Client: The target is a ChrR-like cupin domain-containing protein, with this sequence: MLNQSEHSVPVLFRTLANGGFGESALTFEPLTSDGRSGVEIHRLYTAAETGGSAAAVVRYLPGATAKTHRHTGHELIYVVSGELETEAGRHPAGSLLSLSPDSVHTPRSPLGCLALVVWEKAVQPL

The starting design is a 66-residue minibinder: SKKLKKIYREALEEAYGADSPQYKSHENMAKSWSDEDYRIGIEILIEMLEKDGNKEKAEEFRKELQ

In silico complex, binder last:
Amino acid sequence: MLNQSEHSVPVLFRTLANGGFGESALTFEPLTSDGRSGVEIHRLYTAAETGGSAAAVVRYLPGATAKTHRHTGHELIYVVSGELETEAGRHPAGSLLSLSPDSVHTPRSPLGCLALVVWEKAVQPL
Amino acid sequence: SKKLKKIYREALEEAYGADSPQYKSHENMAKSWSDEDYRIGIEILIEMLEKDGNKEKAEEFRKELQ
């Protein structure tokens, strides 16, 4: 006998044809401990588990801001729904951003977004 | 609230167009928002419309929001 999580391909969420969320196993928690406001996270795997890399689904509520951080490794951001703003402009759902090592960014999402974020190396203190 | 959701949808349609992927993406994401989230989102959409030169629509929505 199998339980669903041990012997199946876990499906964490499905996007709707028009950019929203369908069925979801995600559980978001606030990121208040690092000074962020209106930003929530569902961690997929962490630097403690991997020795360096991390991945998460991050949710920005309207008006949310994230503090500036420097990354020592590569970072990928896929915008699942809504819109993410960077210095390069506005990035709607379906956008994939690839951030180089040692880049410094202050992502914003005034109208809100959901993004998959993969860090080659988890954020280092400045 | 039903009123805030209506204003949000109308402002979003004005900014993106009702058939656009952007409108549909934002509307679906907002279904679970609180009234505070809706007010913040509406205020930001109003600012976008004003910056894009659509001052008349921005003022209409501003009046409806009060």

How does it sit?

Consultant: Every structure and outcome here is a computed prediction, and none comes from an experiment. The binder's second helix lies across target Ser81 and Gly82. On it, Ser25 hydrogen-bonds to the target's Gly82 backbone, His26 rests against target Gly82 and Leu111, and Met29 fits against target Ser81, Gly82, Gly112 and Cys113. The binder also covers hydrophobic loop residues: its Trp33, Asp37 and Ile40 meet target Pro62, while its Tyr16, Trp33, Ile44, Leu45 and Met48 gather around target Leu111.

Client: What does M29I do to the binder?

Consultant: It is predicted to be very damaging. Methionine reaches the target between Ser81 and Cys113, but the isoleucine candidate cannot be placed reliably, so no new contacts explain the result. The starting design remains the incumbent, the best so far, on which each candidate is built.

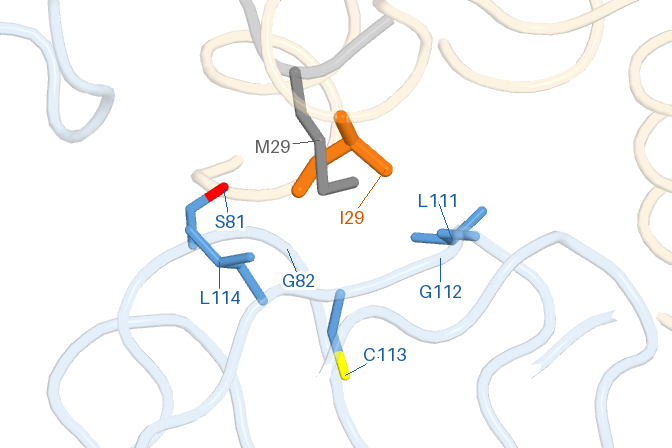
M29I, with the old side chain gray, the new one orange, and target residues including Ser81, Gly112 and Cys113 blue. Each close-up shows one of several predicted models, with close polar atoms joined by dashes; the description keeps to bonds found in a majority of the models.

Client: And I40T/G41A?

Consultant: This pair is predicted to be advantageous and becomes the incumbent. In the third helix, Thr40 meets target Pro62 as isoleucine does, and Ala41 settles against that ring, which glycine only grazes. Binder Ser32 also gains a hydrogen bond to target Arg59. Alanine's methyl may fill a gap and steady the helix, though the edits are not separated.

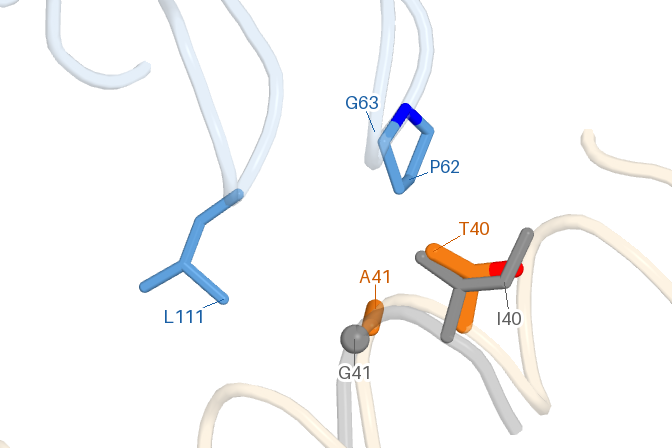
I40T/G41A beside target Pro62, Gly63 and Leu111.

Client: How does H26T fare?

Consultant: It is predicted to be harmful and is dropped. Histidine lies against target Gly82 and Leu111, whereas threonine only brushes Gly82, probably for lack of reach. A new contact between binder Gln22 and target Pro92 does not compensate.

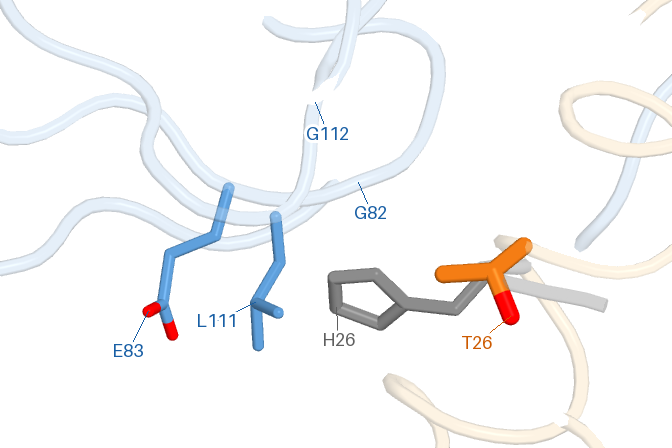
H26T near target Gly82 and Leu111.

Client: What about K6R/S25G/M29A/D37E?

Consultant: Together they are predicted to be severely damaging. Ala29 keeps only target Ser81 from methionine's broad footprint, and Gly25 lacks serine's hydroxyl, though its backbone bonds to target Gly82. Glu37 retains target Leu61 and Pro62, and position 6 stays off the interface. Stripping side chains from the second helix is the likeliest cause.

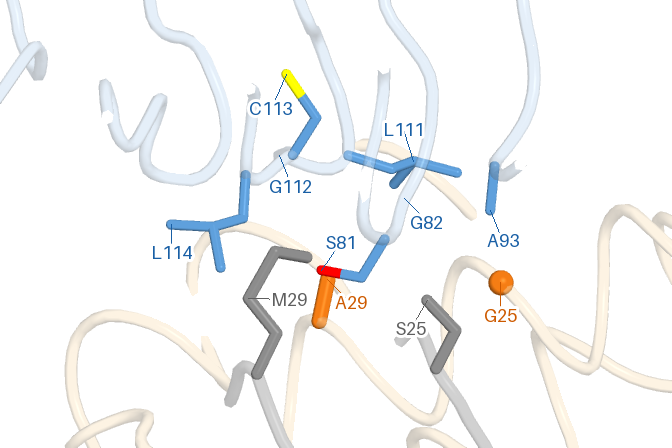
M29A and S25G facing target Ser81, Gly82, Gly112 and Cys113.

Client: And M48Q?

Consultant: That edit is predicted to be tolerated, with no clear gain, so Met48 stays. Glutamine gives up most of methionine's contact with target Leu111, which suggests that this part of the third helix contributes little.

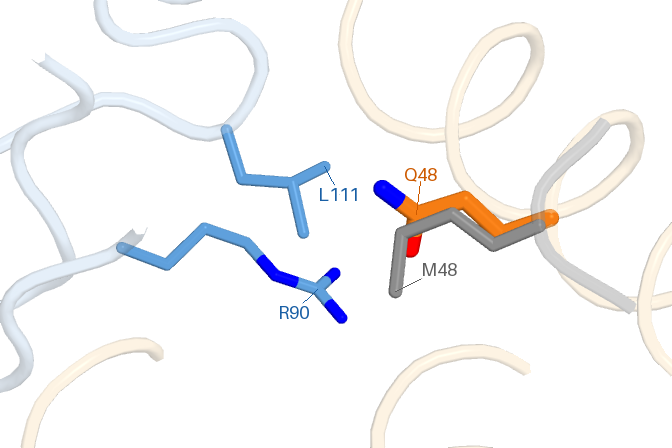
M48Q with target Arg90 and Leu111.

Client: What happens with N28E?

Consultant: It is predicted to be harmless, essentially neutral, and is not kept. Asn28, in the second helix, touches target Gly20 and hydrogen-bonds to the target's Phe21 backbone. Glutamate loses that bond but lies along target Leu16, Gly20 and Phe21, apparently an even trade.

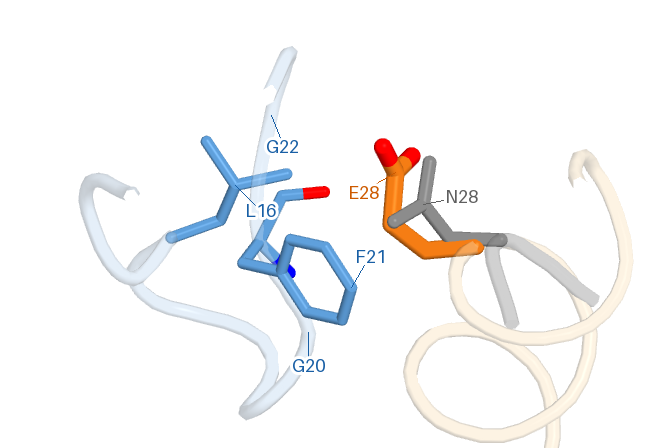
N28E alongside target Leu16, Gly20 and Phe21.

Client: How about D37Q/T40I/A41G/M48K?

Consultant: This candidate is predicted to be harmful. Gln37 and Ile40 preserve their positions' contacts, but Gly41 hardly reaches target Pro62, Lys48 leaves target Leu111, and binder Ser32 loses its bond to target Arg59. Thinner hydrophobic cover may be responsible, despite added contacts from binder Met29 and Trp33.

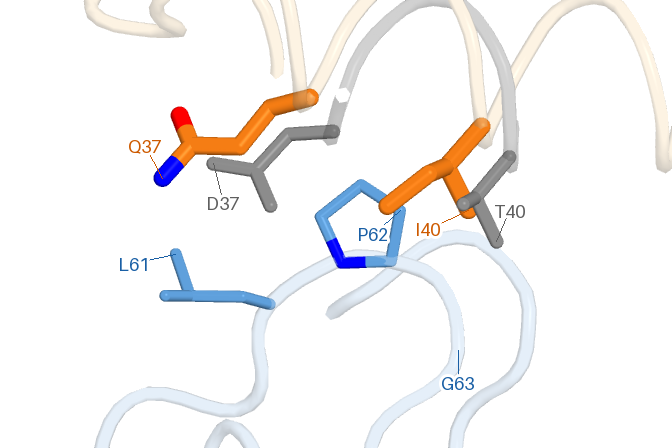
D37Q and T40I by target Leu61, Pro62 and Gly63.

Client: What does M29I do on the present incumbent?

Consultant: Here it is predicted to be helpful, and it is carried forward. Isoleucine keeps target Ser81 and Gly112 while giving up Gly82 and Cys113, and binder Ser25 adds a backbone hydrogen bond to target Ser81. The shorter side chain may let the helix seat more snugly. Only I40T/G41A distinguishes this from the earlier M29I candidate, so an edit's predicted value can depend on a neighbouring helix.

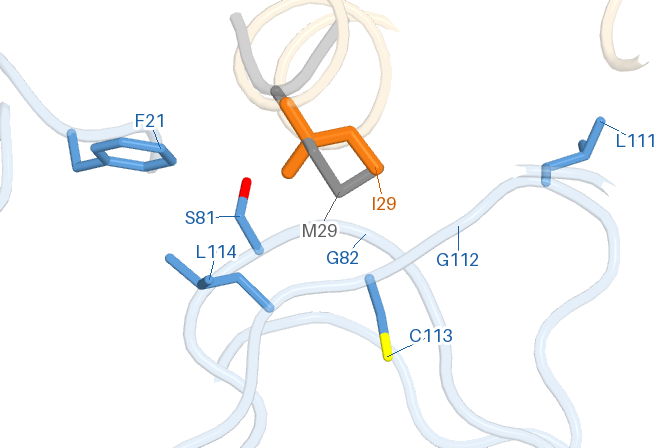
M29I among target Ser81, Gly82, Gly112 and Cys113.

Client: And H26F/I29M/W33Y/E64L?

Consultant: The set is predicted to be damaging. Phe26 adds contact with target Glu83, Tyr33 adds a hydrogen bond to the target's Leu111 backbone, and position 64 stays clear of the target. Met29, however, meets target Arg59, Cys113 and Leu114 in place of Ser81 and Gly112, and binder Ser25 loses its bond to Ser81. Undoing the isoleucine plausibly outweighs the additions.

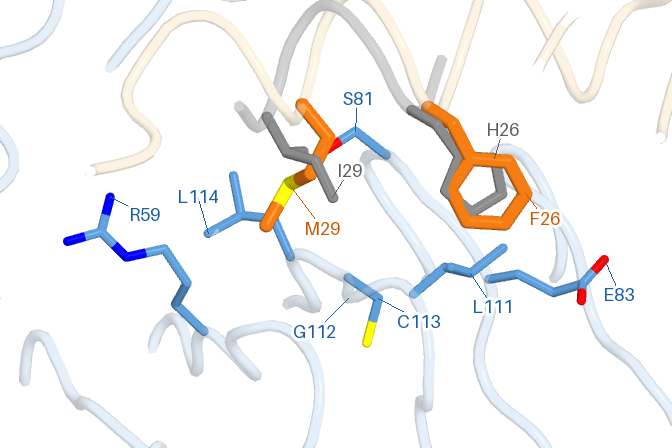
I29M and H26F with target Arg59, Ser81, Glu83 and Leu111.

Client: What does S25A do?

Consultant: Removing that hydroxyl is predicted to be very harmful. Both hydrogen bonds, to target Ser81 and Gly82, disappear, and alanine merely skims target Asn18 and Gly19. Binder His26 and Ser32 lose their partners too, so serine probably holds the whole helix in register.

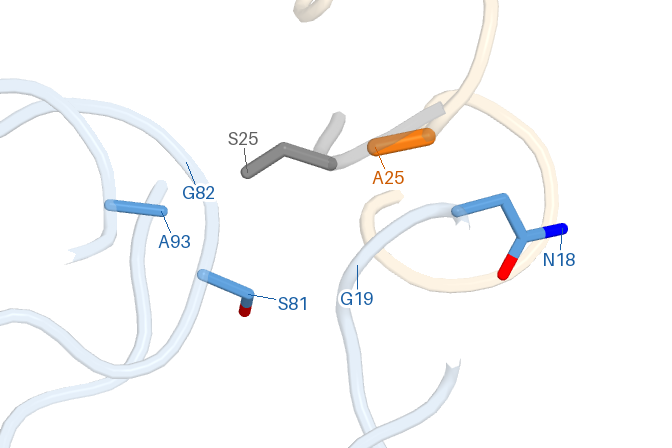
S25A near target Asn18, Gly19, Ser81 and Gly82.

Client: And I29F?

Consultant: Phenylalanine is predicted to be strongly damaging. It keeps target Ser81 and Gly112 and adds Arg59, Cys113 and Leu114, so the contacts alone do not explain the loss. A rigid ring may be too bulky for this site.

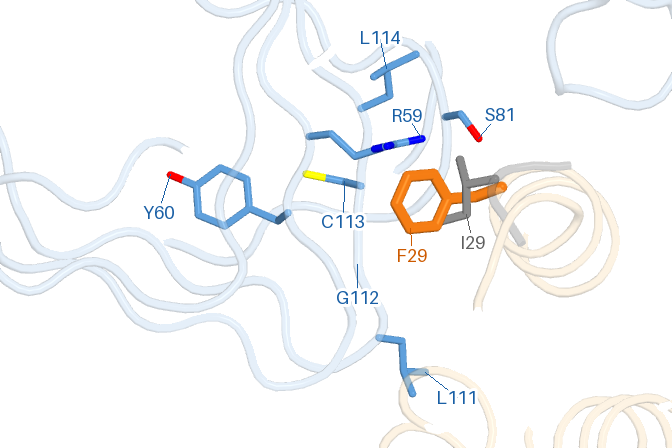
I29F against target Arg59, Ser81, Gly112, Cys113 and Leu114.

Client: How does N28S come out?

Consultant: It is predicted to be harmful. Serine loses asparagine's contact with target Gly20, and binder Ser25 loses its bonds to target Ser81 and Gly82. Although binder Ile29 and Lys31 gain contacts, the short side chain seems to leave this part of the helix less supported.

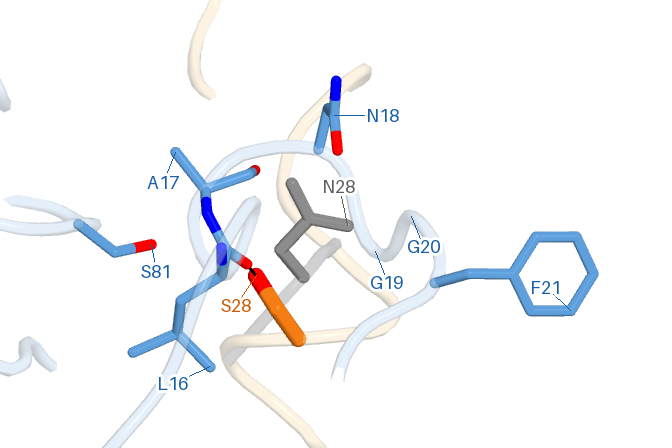
N28S beside target Gly19, Gly20, Phe21 and Ser81.

Client: What about D37Q/T40I alone?

Consultant: The pair is predicted to be tolerated, with little change, and the incumbent stands. Both positions still touch target Pro62, and Gln37 also reaches target Leu61. Threonine therefore looks dispensable, which points indirectly to Ala41 in the earlier gain.

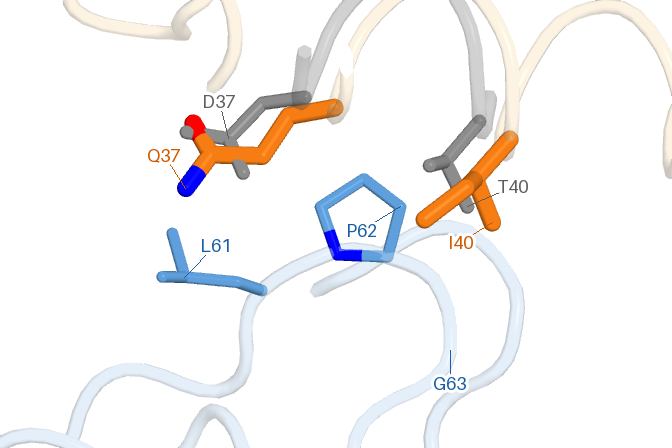
D37Q/T40I next to target Leu61 and Pro62.

Client: And T40A/A41I?

Consultant: That candidate is predicted to be severely harmful. Thr40 and Ala41 both rest on target Pro62, and after the edits no dependable arrangement of the complex emerges. Isoleucine may overfill a space suited to a methyl, but there are no contacts to confirm it.

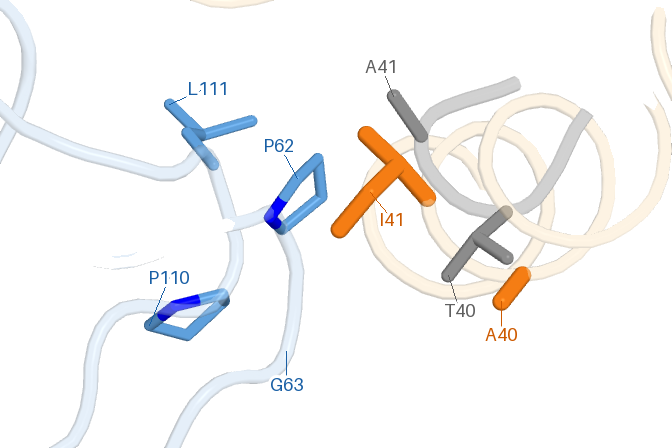
A41I and T40A with target Pro62, Pro110 and Leu111.

Client: What comes of H26N/N28D?

Consultant: These edits are predicted to be damaging. Asn26 only grazes the target's Gly82 and Leu111, where histidine sits firmly, and Asp28 has just a faint touch around target Gly20. The first loss echoes H26T, though either edit could contribute.

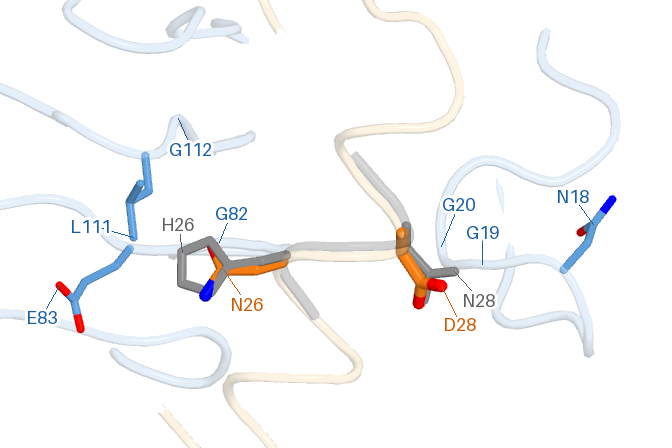
N28D and H26N near target Gly20, Gly82 and Leu111.

Client: How about K24E/L45P?

Consultant: The combination is predicted to be highly damaging. In the incumbent, Lys24 touches target Asn18 and Leu45 touches target Leu111, but the candidate has no trustworthy placement. Proline lacks the backbone NH that a helix needs and may disrupt the third helix, although the charge reversal could also matter.

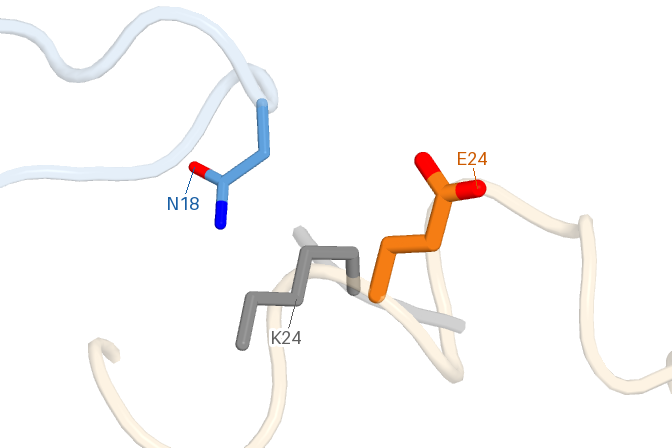
K24E near target Asn18, with the candidate laid onto the incumbent's pose.

Client: And H26Y/I29H?

Consultant: This pair is predicted to be very harmful. His29 keeps isoleucine's contacts and hydrogen-bonds to target Ser81 and Gly82, but Tyr26 loses histidine's hold on target Gly82 and Leu111. Binder Tyr16 now reaches target Glu83, and binder Pro21 meets target Pro92, suggesting that the larger rings shift the binder.

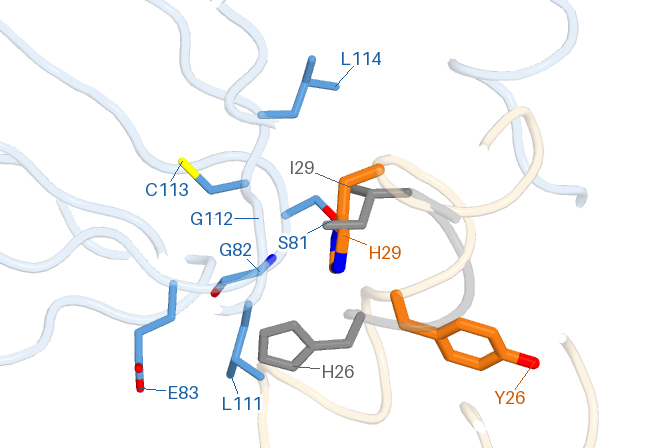
I29H and H26Y facing target Ser81, Gly82, Glu83 and Leu111.

Client: What does K6R/N28R/S32D/D37N do?

Consultant: It is predicted to be advantageous, and all its edits are kept. Where asparagine touches target Gly20, Arg28 stretches along target Gly19, Phe21 and Ser81, hydrogen-bonding to Ser81 and the Gly19 backbone. Asp32, in the binder's loop, turns serine's hydrogen bond with target Arg59 into a salt bridge. Asn37 adds target Leu61 to Pro62, while position 6 remains away from the target. Arg28 and Asp32 are the likeliest contributors, but neither is isolated.

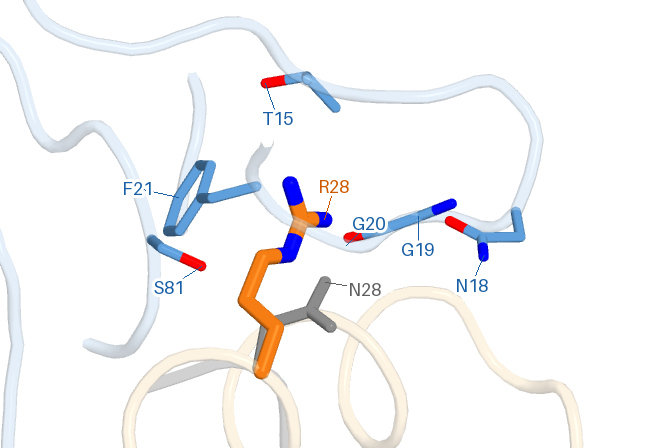
N28R with target Gly19, Gly20, Phe21 and Ser81.

Client: Which design is best overall?

Consultant: That candidate, which carries K6R/N28R/M29I/S32D/D37N/I40T/G41A, is predicted to be far better than the start and has a confidently modelled interface. Its sequence is: SKKLKRIYREALEEAYGADSPQYKSHERIAKDWSDENYRTAIEILIEMLEKDGNKEKAEEFRKELQ

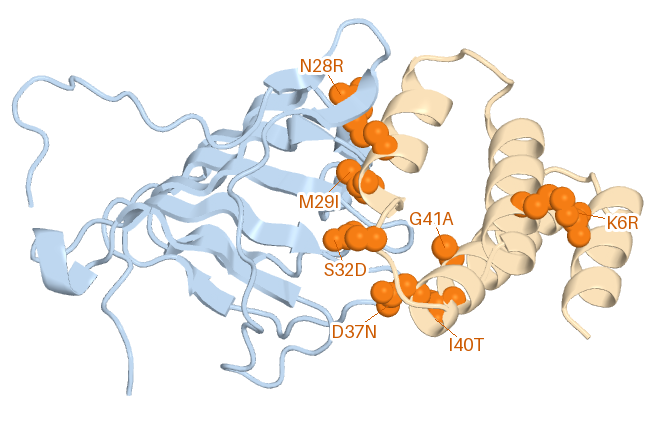
The whole final complex, with the target pale blue, the binder pale orange and the side chains that differ from the start as orange spheres.

Client: So what does this target want from a binder?

Consultant: The predictions favor a helix seated closely on target Ser81 and Gly82. On the binder, that means serine at 25 for hydrogen bonding, histidine at 26 to reach target Leu111, and an aliphatic residue at 29, with isoleucine preferred only once I40T/G41A is present. The best design adds a long hydrogen-bond donor at 28 and an acid at 32, opposite target Arg59. It covers target Pro62 with Trp33 and a small Ala41, and target Leu111 with Tyr16, Ile44 and Leu45. Binder positions 37, 40 and 48 look more forgiving.

The predictions argue against removing the hydroxyl at 25, shortening 26 or 28, or putting a ring at 29. Less certainly, since those edits come in pairs, they also disfavor bulk at 41 and proline at 45.